Side-chain swaps in a minibinder against a Sulfurospirillum DUF302 protein

The target is a DUF302 domain-containing protein from Sulfurospirillum, or possibly one domain of it: MKKIIIFLLFPFFLTAANMNKNGIVTKESIFDIEKTINYITQEAYESGFTDFEIIDHKKNYLENNHKNINEVRLILFKKYTICSRLLDSDPAVGLDLPLRVLVYQGKDDKIYIKYRDPKFLKNIYNVGNYKETDIMSKKLDNITSFKN

The starting design is a 72-residue minibinder: SEDLRRLRELTARARAELRREIKERGGLSEAEQRAIYDRVRAEFREAAEGADPDLLRMAEDYLLYKYGRLTA

The two are predicted to dock like this:
């Protein structure tokens, strides 16, 4: 009678989350940070991002300053070649490439996922005529939505 | 690493098998769904024999999560 329902109330499907005026999409994870990273990286692998690097800001800060901070992890998605036309069109877009997703524990102890929506790159770089930004936007949305 | 990449590929295959056998077939009882999960998990563990235990646990956590999504 007790082992009832855990997930029937809150399906993780906030696919309608819009970017803010700086192009940043924010999502809240219902999982701890280790599960959140694990699921995002597996989803990214299955979406064609087969090589990535994780920058662990907490670990790096602790090693350099002997001071602890909340979890802050940046996932860099390497080897996804869809971006090459963007760099050819405007090399300055390299400030926002490779694509990346930040996962962190907020001051409220909740786990957040943030990324600059690739669609926003059309507003700040000379890359506006390419479908690649729309394709990348859809991929990051799917990777961070935890759908079946 | 090559071990992580191989494990991710095995995980992707196991997830696809769960989706096909549970979601795309449909009409399964809870017990039949669980039996499929147990079989796919066992086949995954056999194929992944010798992998880093921490990576295996992470992969099985993901597969269990996806199973829950398919059966919700």

The site comprises a target helix running through K35, N38, Y39, T41, Q42, E43, Y45 and E46, along with strand residue F52 and loop residues F31, F146, K147 and N148. The binder meets it with helices 1 and 3. All structures and binding effects described here are computed predictions, and none is an experimental finding. Each design is made from the running best, initially the starting design, and compared with it.

With R15->I in helix 1 and K66->R in helix 3, the binder is predicted to bind worse. Binder R15 forms salt bridges with target E43 and E46 and hydrogen bonds to the backbone of K147 and N148, whereas isoleucine only grazes E46. At binder position 66, arginine bridges to target E46 instead of E43 and gives up K147 and N148. Binder R69 picks up E43, apparently without making up the loss. Neither swap is kept.

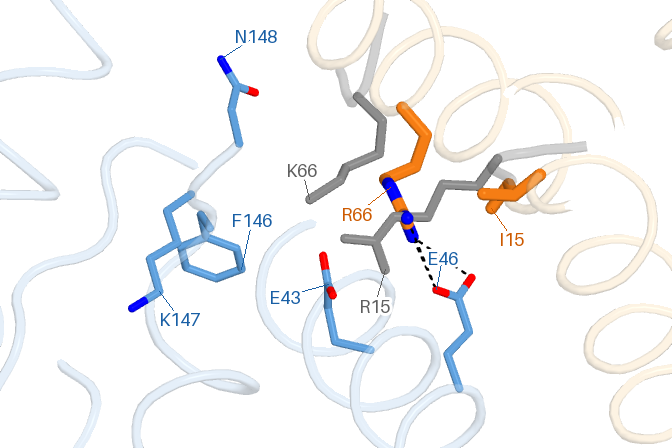
Binder swaps R15->I and K66->R near target E43, E46 and F146 to N148, with old side chains gray, new ones orange and target residues blue. Here and below, any dashes link polar atoms that lie close in one sampled model; the text counts only contacts that most of the models share.

With Y65->N in helix 3, predicted affinity falls sharply. The tyrosine lies against target F31, Y39 and F146 and hydrogen bonds to the F146 backbone. With asparagine, the binder cannot be placed reliably, which suggests that a small polar group is a poor partner for this aromatic patch. Y65 stays.

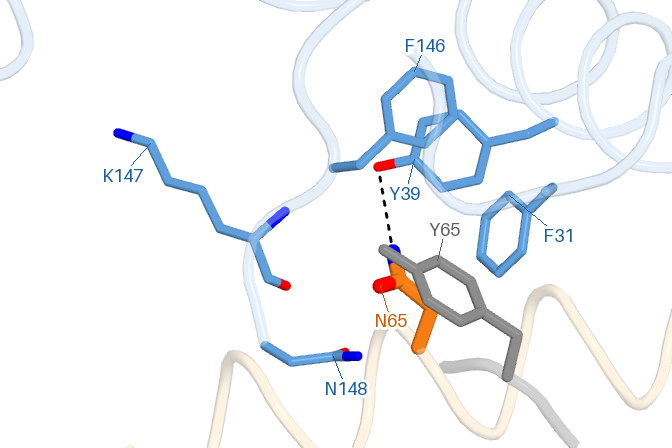
Binder swap Y65->N with target F31, Y39 and F146.

With A12->P and R19->A in helix 1, the binder is expected to bind less tightly. Proline retains alanine's contact with target E46, but shortening R19 removes a hydrogen bond to the target N148 backbone. Among other losses, the backbone of binder R8 no longer bonds to target Q42. Proline may distort the helix, though the two effects cannot be separated, and both swaps are dropped.

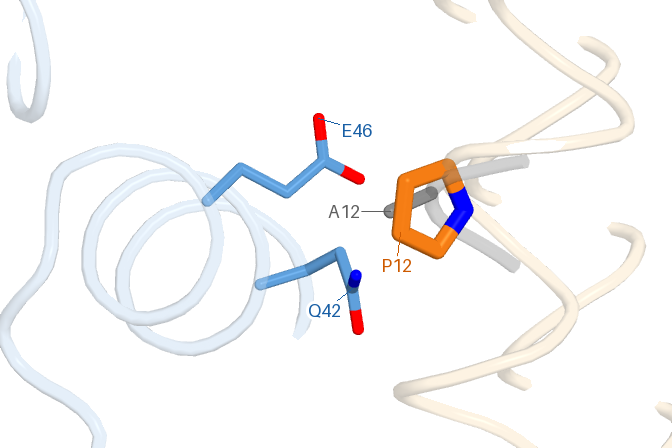
Binder swap A12->P with target Q42 and E46.

With R15->I alone in place, modelled binding is worse. The salt bridges to target E43 and E46 and the bonds to the K147 and N148 backbone again disappear, and binder K66 also lets go of K147 and N148. This swap is therefore unfavorable by itself, probably because a branched hydrocarbon offers nothing to the nearby carboxylates. It is discarded.

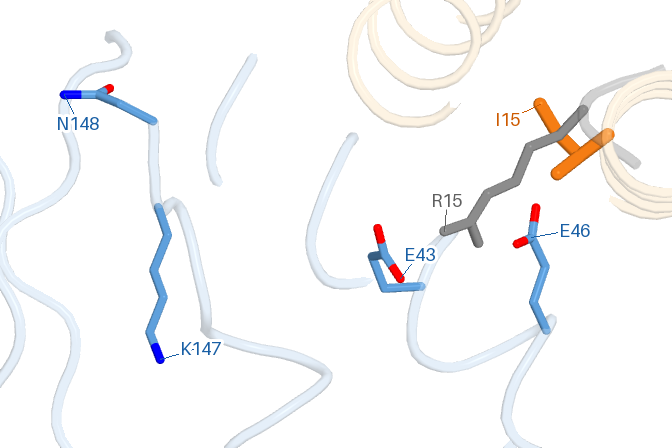
Binder swap R15->I with target E43, E46, K147 and N148.

With R69->K and L70->F at the end of helix 3, predicted affinity stays about where it was. Binder R69 only brushes target F146 to N148, and L70 rests against N148; neither replacement holds a lasting contact. Elsewhere, gains such as a salt bridge from binder D61 to target K35 may offset the looser hold of binder R8 on target T41 and Q42. The starting design remains the running best.

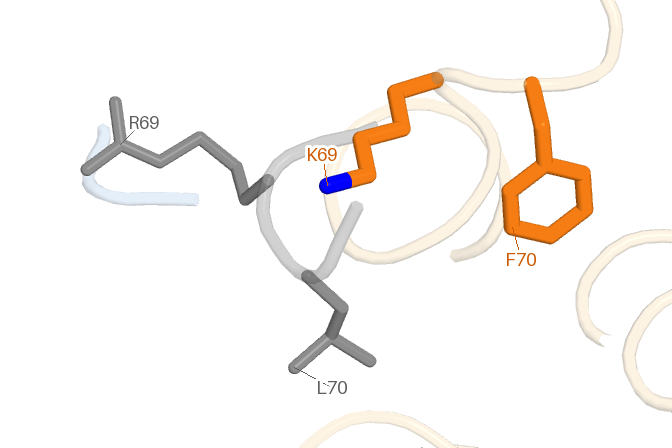
Binder swaps R69->K and L70->F, with the old binder laid onto the new pose and no target residue close enough to draw.

With L4->Q and R15->S in helix 1, the binder is expected to bind more tightly. Position 4 has no persistent target contact before or after. Serine replaces the arginine's salt bridges and backbone bonds with a hydrogen bond to target E46. New contacts join binder R5 to the target T50 backbone, binder A12 to target Y45, and binder D61 to target Y39. A small polar residue may let the helices settle while still satisfying E46, as isoleucine cannot, although a contribution from Q4 is not excluded. Both swaps enter the running best.

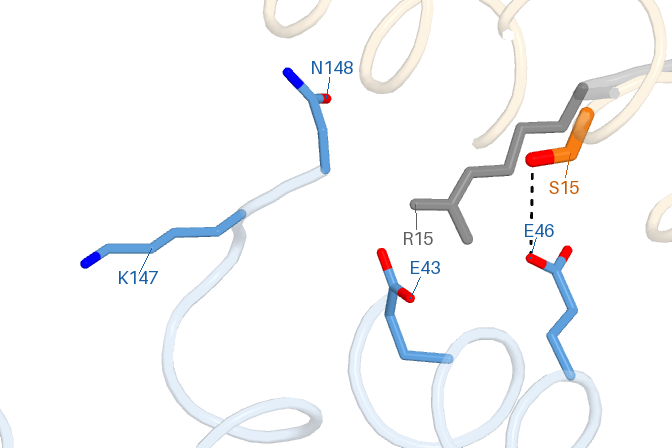
Binder swap R15->S with target E43, E46, K147 and N148.

With Y62->K in helix 3, the binder is predicted to bind far worse. The tyrosine sits against target Y39, Q42, E43 and E46 and hydrogen bonds to the glutamates. Lysine yields no dependable complex despite its complementary charge, so the broad ring probably matters more than charge here. The swap is rejected.

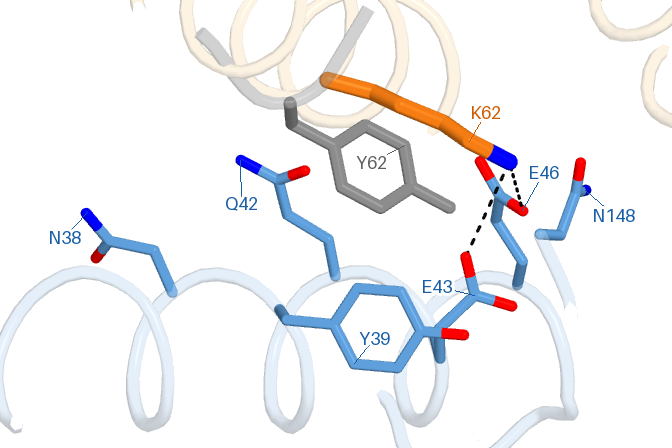
Binder swap Y62->K with target Y39, Q42, E43 and E46.

With R69->K alone, predicted affinity rises. In the running best, binder R69 hydrogen bonds to the target F146 backbone. Lysine instead forms a salt bridge with target E43, lies along F146 and bonds to N148 through its own backbone. These gains appear to outweigh the lost bond between binder R5 and target T50, and the design becomes the running best. The same lysine makes no stable contact alongside L70->F in the starting design, so its value seems to depend on the surrounding sequence.

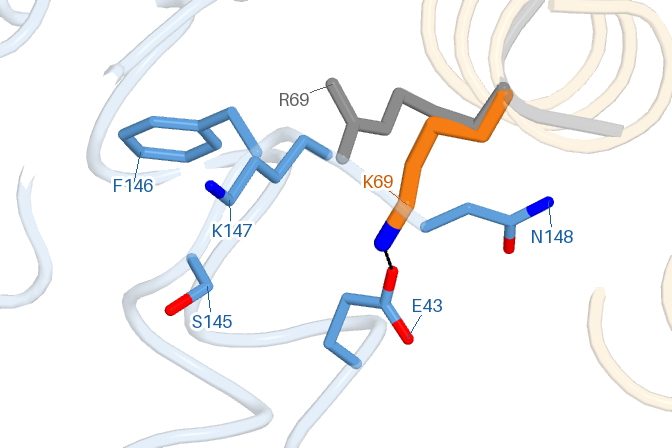
Binder swap R69->K with target E43, F146 and N148, the old binder laid onto the new pose.

With Y65->I and K66->Y, the binder is expected to bind much less tightly. The swaps remove the ring that covers target F31, Y39, E43 and F146, together with the neighboring salt bridge to E43. No trustworthy pose emerges, and either loss could be responsible, although the result echoes Y65->N. Neither swap is retained.

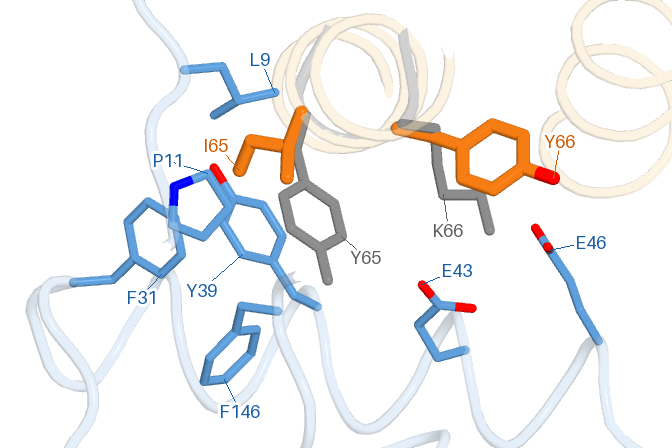
Binder swaps Y65->I and K66->Y, laid onto the earlier pose, with target F31, Y39, E43, E46 and F146.

With R8->A and S15->K in place, computed binding is worse. Binder R8 stretches across target T41, Q42, Y45 and F52, whereas alanine keeps only the Y45 contact and the backbone bond to Q42. Lysine at position 15 gains salt bridges to target E43 and E46, but the pose shifts and binder Y62 loses E46. The added ion pairs apparently do not compensate for the lost packing, and both swaps are set aside.

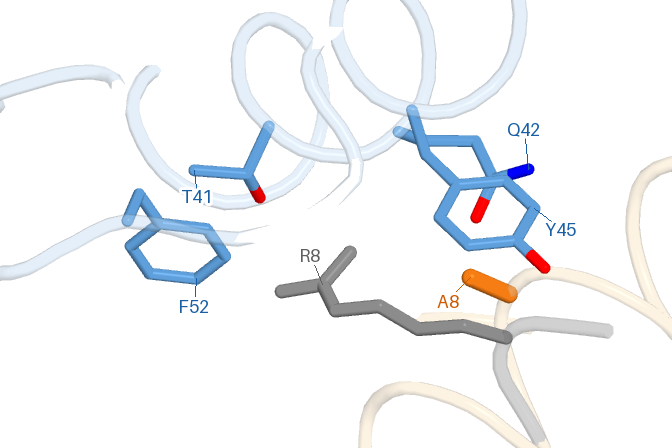
Binder swap R8->A with target T41, Q42, Y45 and F52.

With M58->L in helix 3, predicted affinity is essentially unchanged. Both residues lean on target N38 and hydrogen bond to it through the binder backbone, so either aliphatic chain seems adequate. Binder K69 loses its packing against target F146 at no evident cost. The running best keeps M58.

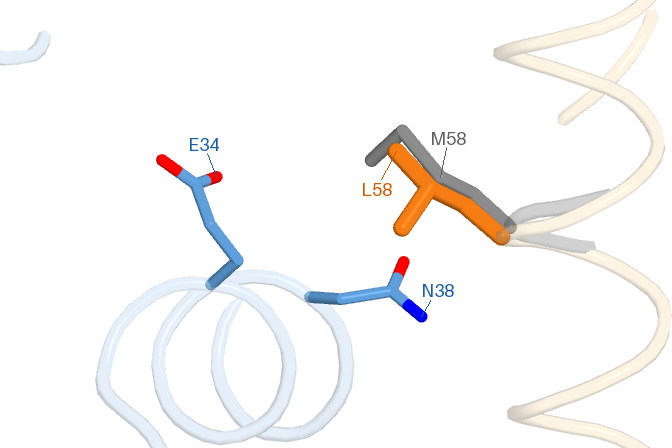
Binder swap M58->L with target E34 and N38.

With Y62->S, the binder is expected to bind far less tightly. Serine retains a hydroxyl but is presumably too short to span target Y39, Q42, E43 and E46 or to reproduce the tyrosine's hydrogen bond to E46. As with lysine, the binder's placement becomes uncertain, and Y62 stays.

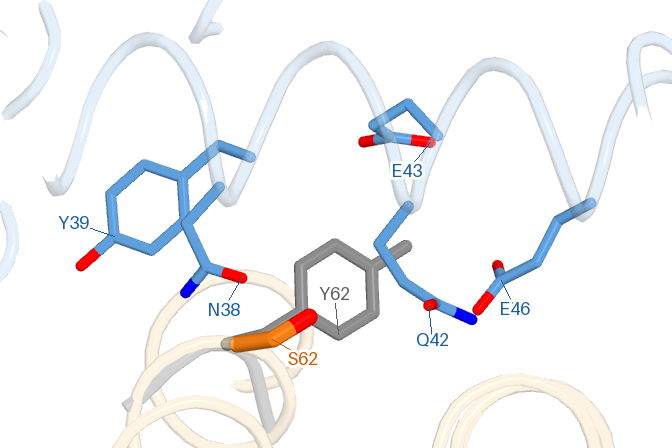
Binder swap Y62->S, laid onto the earlier pose, with target Y39, Q42, E43 and E46.

With R5->A and R8->F in helix 1, the binder is predicted to bind about as well as before. Position 5 only skims target Y45 in either form. Phenylalanine gives up the side-chain hydrogen bonds of R8 to target T41 and Q42 but still covers T41, Q42, Y45 and F52. Set beside the design containing R8->A, this suggests that position 8 needs bulk more than charge. The running best is unchanged.

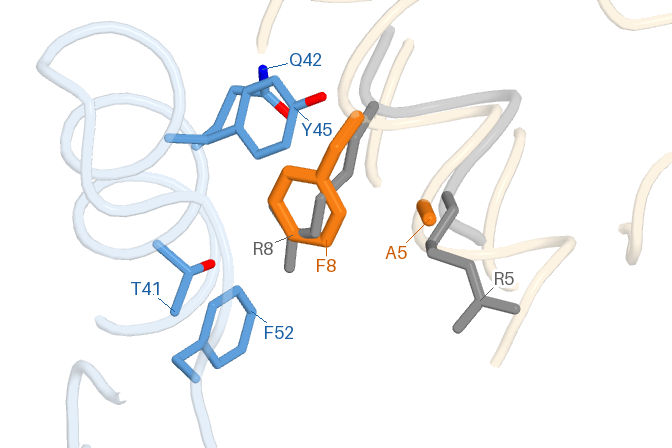
Binder swaps R5->A and R8->F with target T41, Q42, Y45 and F52.

With G68->F in helix 3, predicted affinity drops steeply. The glycine has no regular target contact and the variant has no reliable pose, so the contacts do not explain the result. A large ring might crowd the target or disturb the binder's own fold. G68 is retained.

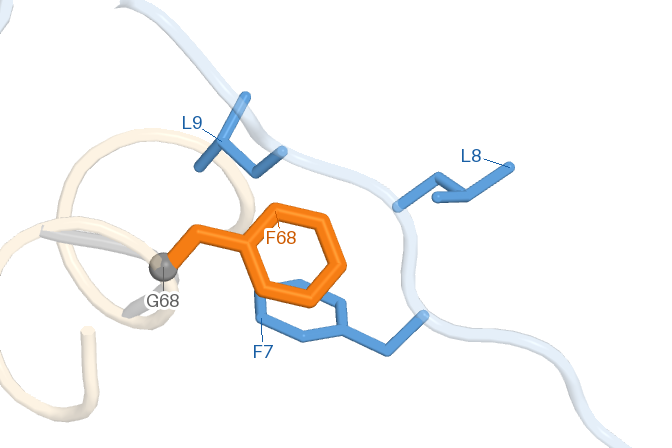
Binder swap G68->F, laid onto the earlier pose, with target F7, L8 and L9.

With Y65->M and K69->N in helix 3, the binder is expected to bind less tightly. Methionine still reaches target F31, Y39 and F146, and touches K35 in place of E43. This may be why a defined pose survives here but not in the designs with asparagine or isoleucine at position 65. Asparagine at position 69, however, loses the lysine's hold on target E43, F146 and N148. The decline cannot be assigned to either swap alone, and neither is kept.

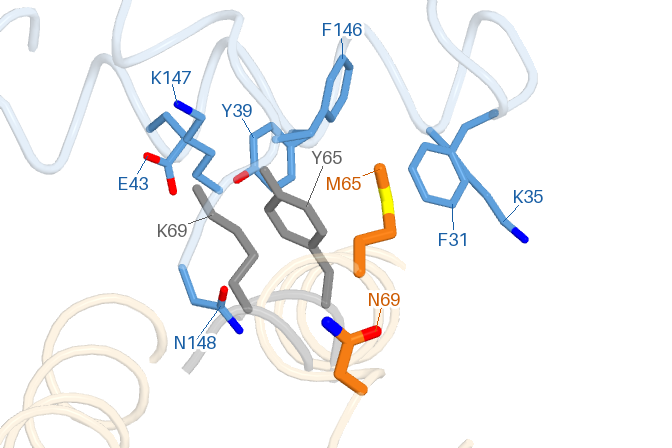
Binder swaps Y65->M and K69->N with target F31, K35, Y39, E43, F146 and N148.

With D61->L in place in helix 3, modelled binding is far worse. The aspartate forms a salt bridge with target K35, which leucine cannot do, and no well-defined complex is obtained. This charge pair may help hold helix 3 in register, and D61 stays.

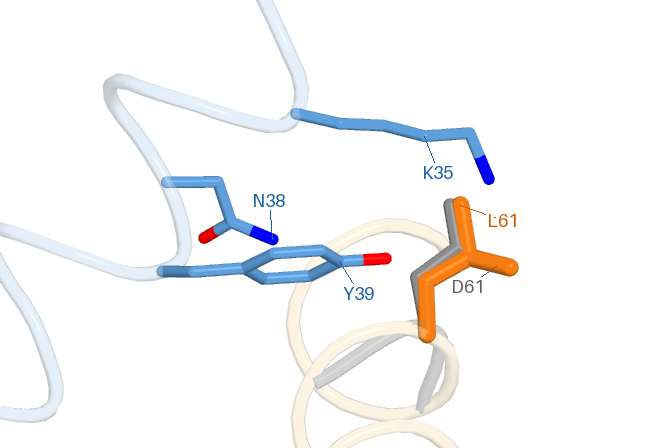
Binder swap D61->L, laid onto the earlier pose, with target K35, N38 and Y39.

With Y62->K and K69->V, predicted affinity falls a long way. The swaps take away both the ring that spans target Y39, Q42, E43 and E46 and the salt bridge from binder position 69 to E43, and the binder finds no convincing position. Y62->K is already severely unfavorable alone in an earlier design, so it probably suffices to explain this result, leaving the effect of valine unknown. Both swaps are dropped.

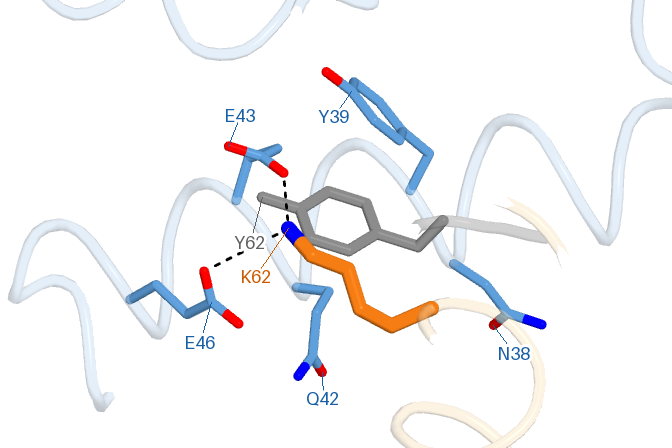
Binder swap Y62->K with target N38, Y39, Q42, E43 and E46.

The best design overall carries L4->Q, R15->S and R69->K. It is predicted to bind far better than the starting design, and its interface is modelled with confidence. Its sequence is: SEDQRRLRELTARASAELRREIKERGGLSEAEQRAIYDRVRAEFREAAEGADPDLLRMAEDYLLYKYGKLTA

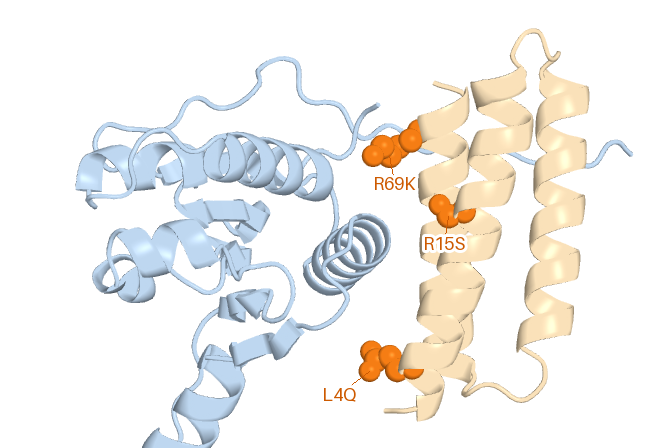
The whole final complex, with the target pale blue, the binder pale orange and the side chains that differ from the start as orange spheres.

Against this target, the predictions favor an interface built around two tyrosines in binder helix 3: Y62 across target Y39, Q42, E43 and E46, and Y65 on the aromatic patch of target F31, Y39 and F146. Around them they favor matched charges, with aspartate at binder position 61 facing target K35, and lysines at 66 and 69 facing target E43. Position 58 accepts methionine or leucine against target N38. In helix 1, they favor a large side chain at position 8, either arginine or phenylalanine, to cover target T41, Q42, Y45 and F52. Alanine at 12 and serine at 15 suit the surface around target E46, although the serine's benefit is seen only together with L4->Q.

The predictions argue against replacing either tyrosine, and against leucine at binder position 61, a bulky ring at 68 or isoleucine at 15. Less certainly, because each appears only with a second swap, they also disfavor alanine at 8 or 19, proline at 12, and the loss of lysine at 66 or 69.